Side-chain swaps in a minibinder against translation initiation factor IF-5A

The target, IF-5A from Encephalitozoon: MEKLRFEETPTSPKDIRSGNYIKIEVNGQMKSAQVLETSSVKNGKHGAAKTTISSKILSTGSNHKGIYTANDSIIVCRPEKVQLKLIDISGTSITFTDSSGSFDSVDVAGRMSSEDVNKIVQTVEGSNSESFDLSLRVLPDFYKLESVRPSSGAGGTAAGG

The starting binder, 63 residues long: MRELTEEEKKMARRLERFERVYEKLKRSKNVSPEQVEEFRRLLEQIRRQFEELMRRNARRFFQ

The site on the target includes strand residues such as I87, D88, S102 and F103, a helical stretch around E125, and a loop carrying N128 and E130. The binder's first helix presents K10 to target E125, R13 to E125 and N128, R14 to D88, and R20 and K24 to E130. Binder R17, F18 and V21 gather around target I87. From the second helix, Q35, E38, F39 and L42 meet target F103.

All structures and outcomes here come from computer prediction, with nothing measured in an assay. Each step makes one or two swaps in the working design, the best binder so far, and is judged against it.

1. Under V21→S, predicted affinity for the target holds steady. Valine in the first helix rests against target I87, and the smaller, polar serine still does. Binder F18 and F39 also pick up contacts with target T95 and I87, respectively. Valine's greasy side chain seems dispensable here, but serine offers no advantage, so the working design keeps V21.

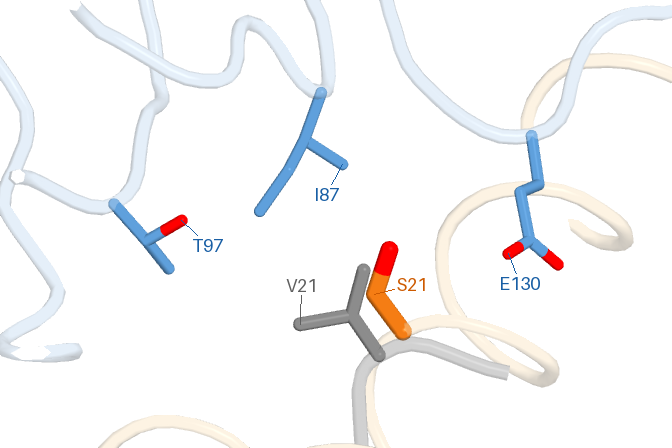
V21→S near target I87, T97 and E130, with the old side chain gray, the new one orange and target residues blue, as in all the close-ups. Here and below, any dashes link polar atoms that lie close in one sampled model; only those that persist from model to model count as bonds in the text.

2. The Q35→K mutant should, by prediction, bind the target more avidly than the working design. Glutamine in the second helix hydrogen-bonds to target S102 and the backbone of F103. Lysine gives up those bonds and lies against F103, while binder V21 and L25 gain contacts with target T97 and S102. Its long, flexible chain may suit the aromatic neighbor and let the surrounding residues settle closer. K35 is carried forward.

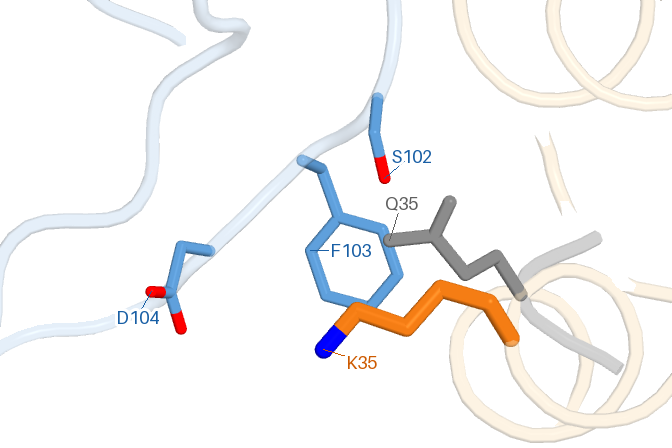
Q35→K beside target S102, F103 and D104.

3. The R17→M substitution sharply reduces predicted affinity. Arginine, in the middle of the first helix, hydrogen-bonds to the backbone of target I87 and presses against E130 and F132. With methionine, no reliable bound arrangement emerges. Methionine has much of arginine's length but neither its charge nor its hydrogen-bond donors, so the polar tip probably matters. R17 stays.

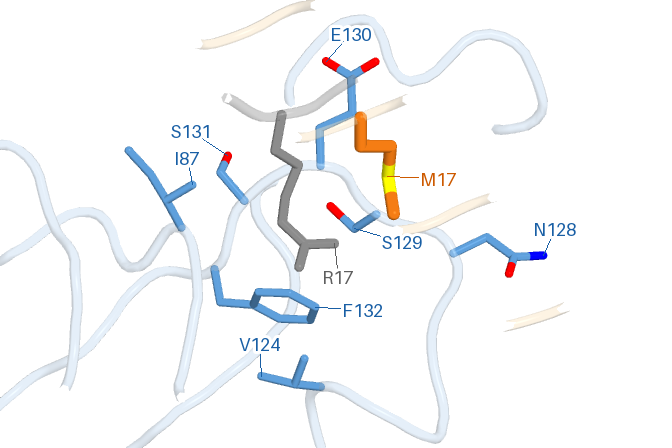
R17→M among target I87, E130 and F132.

4. For F39→I, the computed outcome is a large loss in engagement of the target. The second-helix phenylalanine sits against target F103, and the isoleucine variant cannot be placed on the target with confidence. Both side chains are hydrophobic, which suggests that size and shape count: a short, branched group may not reach where a flat ring does. The swap is dropped.

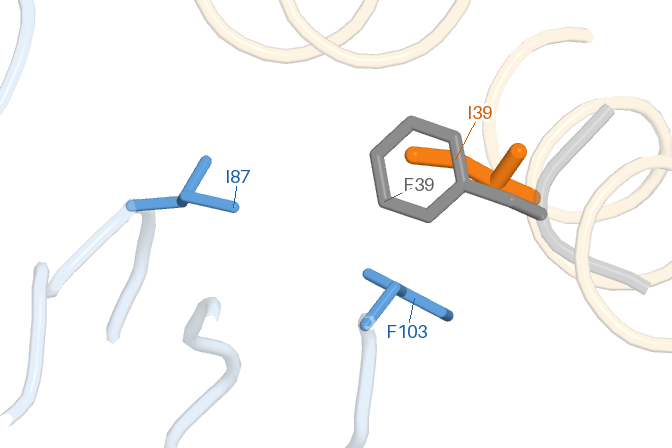
F39→I near target I87 and F103.

5. Next come R13→V and V21→Y together, and the resulting binder is predicted to be about as tight as the working design. Valine at 13 still touches target N128 but cannot keep arginine's hydrogen bond to it. Tyrosine at 21 retains the contacts with target I87 and T97 and adds hydrogen bonds to the backbone of G101 and S102. Binder K24 gains a salt bridge to target E130, while binder F18 leaves I87. Gains and losses may cancel, or both swaps may be neutral. Neither is kept.

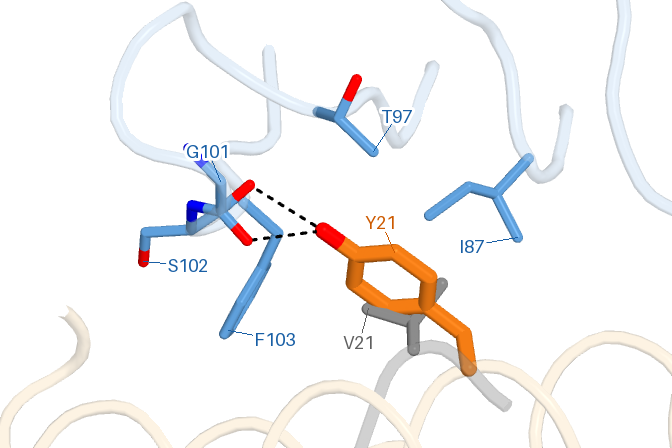
V21→Y with target I87, T97, G101, S102 and F103.

6. Under K35→F, expected affinity falls steeply. Lysine lies along target F103, and although a second aromatic ring might seem a natural partner, the variant has no convincing bound structure. The position may need a slender chain with a polar end, or may lack room for a rigid ring. K35 remains.

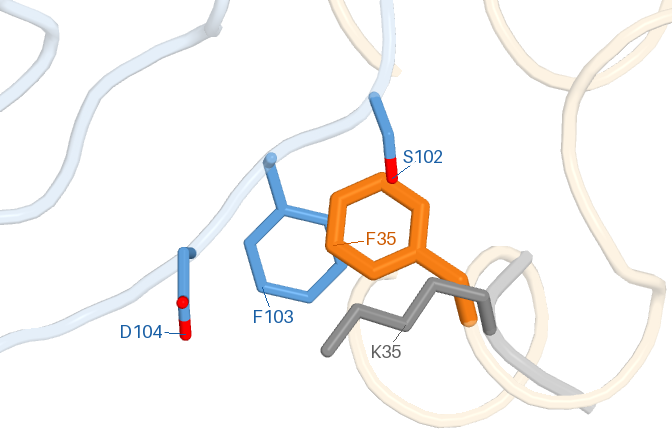
K35→F, laid onto the earlier design's pose, beside target S102, F103 and D104.

7. The R14→Y mutant is expected to bind far less avidly than the working design. Arginine in the first helix both touches target D88 and forms a salt bridge with it. With tyrosine, the modelled complex becomes too uncertain to read. A neutral ring cannot pair with the aspartate's charge, which is a likely cause, and R14 is retained.

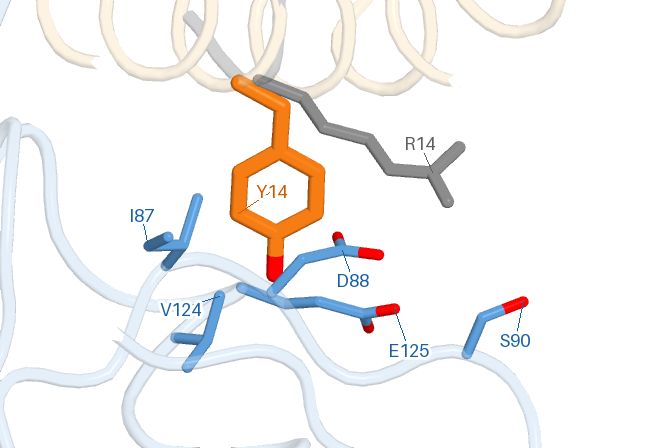
R14→Y, laid onto the earlier design's pose, near target I87, D88 and S90.

8. The V21→H substitution enhances predicted affinity. Histidine keeps valine's contact with target I87, gives up T97, and hydrogen-bonds to the backbone of E130. Binder K24 now forms a salt bridge with E130, and binder E16 no longer sits close to that like charge. Those two shifts also appear in step 5 without a net gain, so the distinctive feature may be a compact polar ring that touches the strand while bonding to the loop. H21 joins the working design.

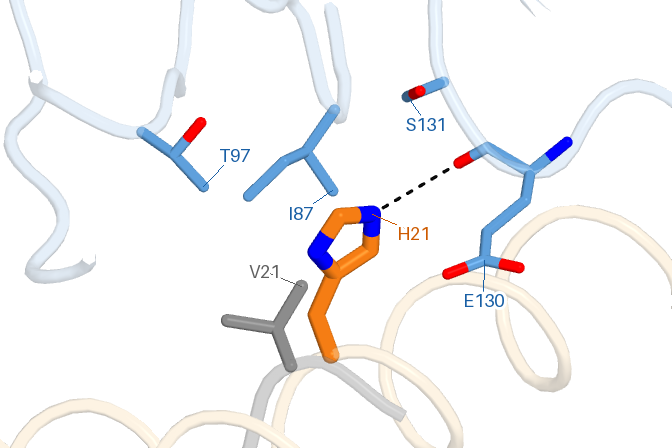
V21→H among target I87, T97, E130 and S131.

9. For K10→I with L25→Y, the predicted outcome is an improvement. Isoleucine at 10 still rests on target E125 but gives up lysine's salt bridge. Tyrosine at 25, farther along the first helix, covers target S102 and F103 as leucine did, with a broader side chain. Binder H21 gains packing against target E130, while binder R13 loses its hydrogen bond to N128, and R20 and L42 lose contact with E130 and F103, respectively. These contacts do not clearly explain the gain, and neither swap can take the credit alone. Both are carried forward.

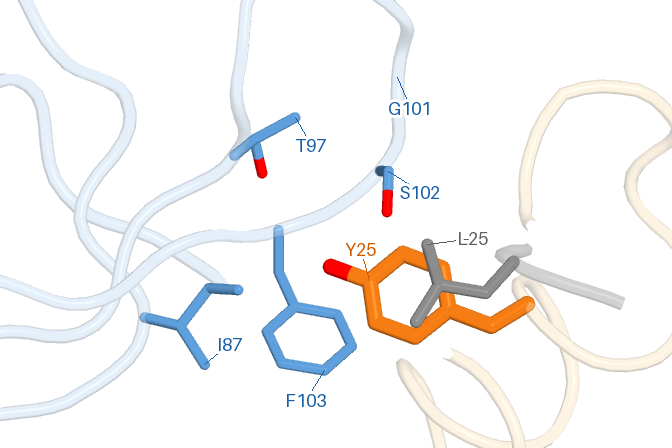
L25→Y near target T97, S102 and F103.

10. With K24→Q under test, the resulting binder is predicted to be much looser than the working design. Lysine in the first helix forms a salt bridge with target E130, whereas neutral glutamine makes no lasting contact with the target. Binder R20 takes up a salt bridge to E130 without rescuing the design. Where the positive charge sits therefore seems to matter, and K24 stays.

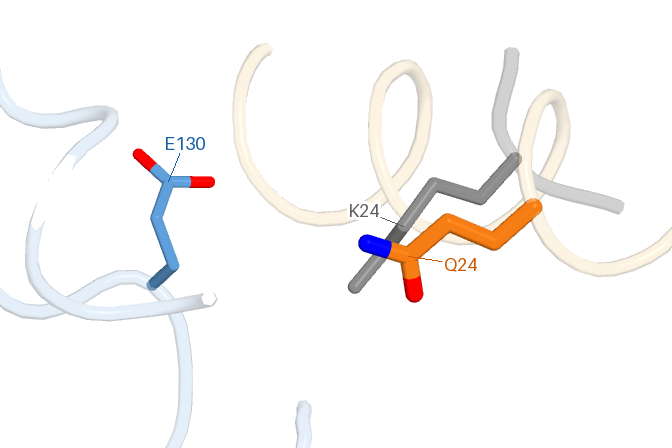
K24→Q and target E130.

11. Under F18→L, modelled affinity goes down. The first-helix phenylalanine rests on target D88, and leucine touches both D88 and I87. Elsewhere, binder R14 gains a hydrogen bond to target S90, and R20 replaces K24 as the salt-bridge partner of E130. Binder Y25 also loses target F103, and binder V31 loses S102. The larger ring may hold the helix in a position that serves these distant contacts. F18 is kept.

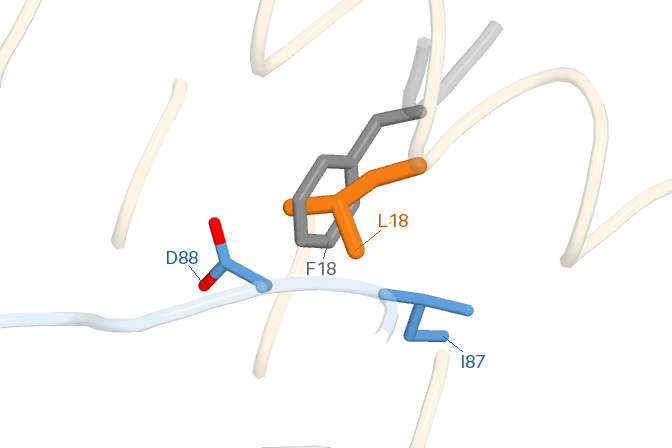
F18→L beside target I87 and D88.

12. The Y25→M mutant is predicted to bind about as avidly as the working design. Methionine keeps tyrosine's contact with target F103 but not with S102. Binder H21 shifts from target E130 to T97, while binder R20 touches E130 and R13 bonds to the backbone of S127. An aromatic ring at 25 appears optional, and the interface seems able to absorb the loss of H21's hydrogen bond. With nothing gained, Y25 remains.

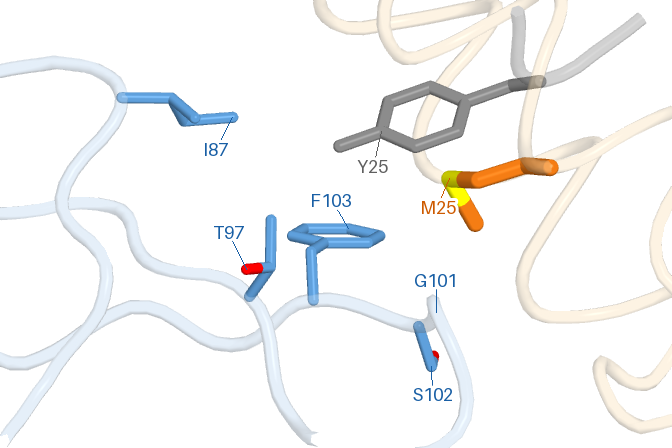
Y25→M near target T97, S102 and F103.

13. The N30→T substitution is neutral for predicted affinity. Asparagine, in the loop between the binder's helices, only grazes target S100 and S102. Threonine makes a hydrogen bond to the backbone of S100. Such a bond at the rim may be worth little because it simply replaces one to water. The working design keeps N30.

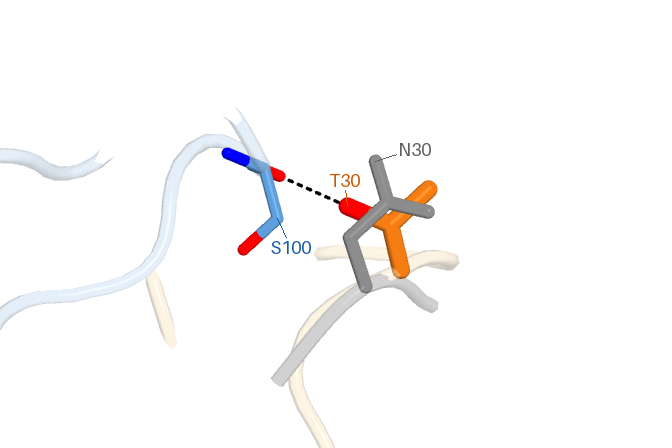
N30→T next to target S100.

14. For R17→L, the computed outcome is a severe loss. In the present working design, arginine lies against target I87, E130 and F132 and hydrogen-bonds to the backbone of S127 and S129. The leucine variant finds no dependable placement on the target. As in step 3, a nonpolar replacement cannot donate hydrogen bonds to the backbone, which plausibly explains the result. The swap is discarded.

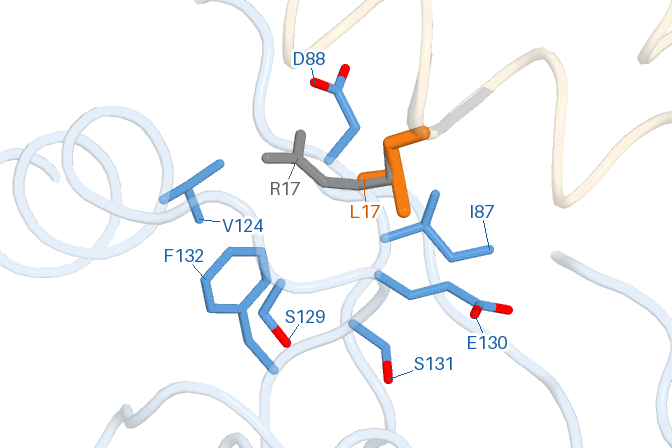
R17→L, laid onto the earlier design's pose, among target I87, S129, E130 and F132.

15. K24→R and K35→N are evaluated together, and the resulting binder is expected to be far looser. Arginine at 24 preserves the salt bridge to target E130. Asparagine at 35 both touches target F103 and hydrogen-bonds to its backbone, as lysine now does. Binder V31 loses target S102, but other contacts appear, including a salt bridge from binder R20 to E130. The contacts do not account for so large a drop, and either swap could be responsible. Both lysines stay.

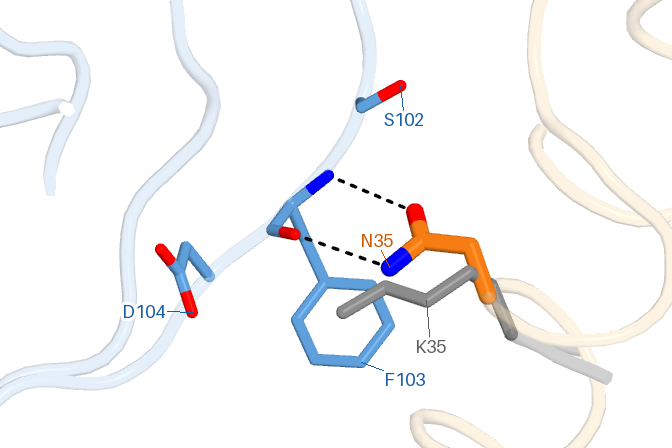
K35→N beside target S102, F103 and D104.

16. Under R13→E with E16→D, predicted affinity declines. Glutamate at 13 still touches target N128 but loses arginine's hydrogen bond to the backbone of E125. Position 16 has no persistent target contact with either side chain. Placing a negative charge near the acidic E125 may be unfavorable, though aspartate could also destabilize the first helix. The two effects cannot be separated, and neither swap is kept.

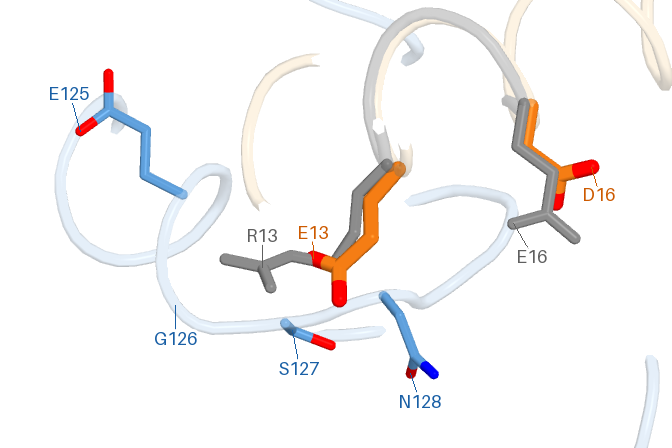
R13→E and E16→D near target E125, G126, S127 and N128.

17. The R17→M mutant, now made with H21, I10 and Y25 in place, is predicted to bind much less avidly than the working design. Arginine bonds to the backbone of target S127 and S129, and with methionine the complex again cannot be modelled reliably. The swaps adopted since step 3 do not seem to make its polar tip dispensable. R17 remains.

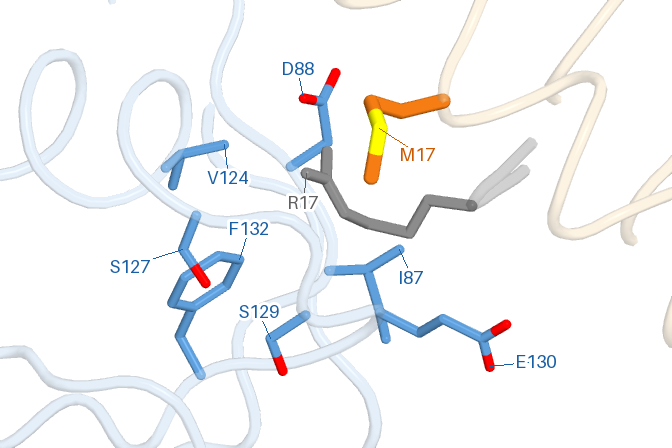
R17→M among target I87, S127, S129, E130 and F132.

18. The paired R14→K and R17→I substitutions greatly reduce predicted affinity. Lysine at 14 preserves the salt bridge to target D88 and adds a hydrogen bond to the backbone of I89. Isoleucine at 17 touches only target E130, giving up I87, F132 and both backbone bonds. Binder H21 and K24 also lose their hydrogen bond and salt bridge to E130. The earlier swaps at 17 make isoleucine the likelier cause, although lysine is not tested alone. The working design is unchanged.

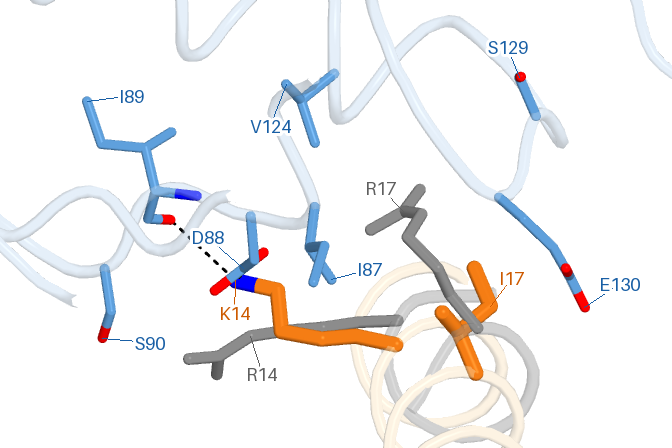
R14→K and R17→I near target I87, D88, I89, S129 and E130.

The best design overall is the one from step 9, carrying K10→I, V21→H, L25→Y and Q35→K. It has a confidently modelled interface and is predicted to bind far better than the starting binder.

Its sequence: MRELTEEEKIMARRLERFERHYEKYKRSKNVSPEKVEEFRRLLEQIRRQFEELMRRNARRFFQ

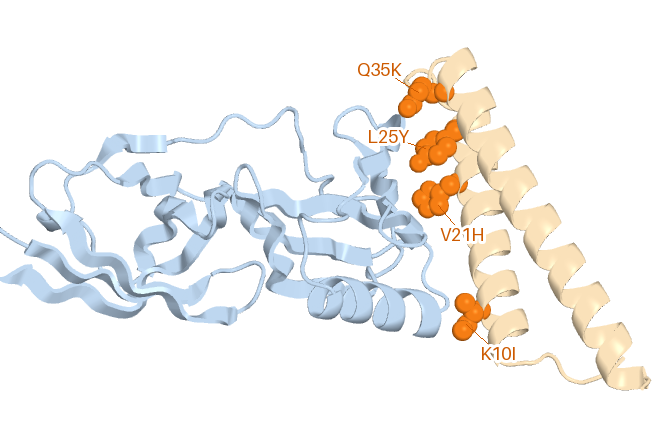
The whole final complex, with the target pale blue, the binder pale orange and the side chains that differ from the start shown as orange spheres.

For this target, the predictions favor a first helix that meets the acidic residues with well-placed positive charges. Binder position 17 wants arginine, whose chain lies against target I87, E130 and F132 while its tip bonds to the loop backbone. Position 14 favors arginine opposite target D88, and position 24 favors lysine opposite E130. Between them, phenylalanine is preferred to leucine at 18, and histidine does best among the residues tried at 21.

Around target F103, the predictions favor an aromatic ring at binder position 39 and a long, flexible lysine at 35, with either tyrosine or methionine at 25. The rim looks more forgiving: position 10 can do without its salt bridge, at least alongside Y25, and an extra hydrogen bond from position 30 adds nothing evident.

The changes to avoid, on these predictions, are nonpolar residues at 17, loss of the charge at 14 or 24, smaller aliphatic replacements at 18 or 39, and phenylalanine at 35. An acid at 13, arginine at 24 and asparagine at 35 call for caution, though each is seen only in a pair.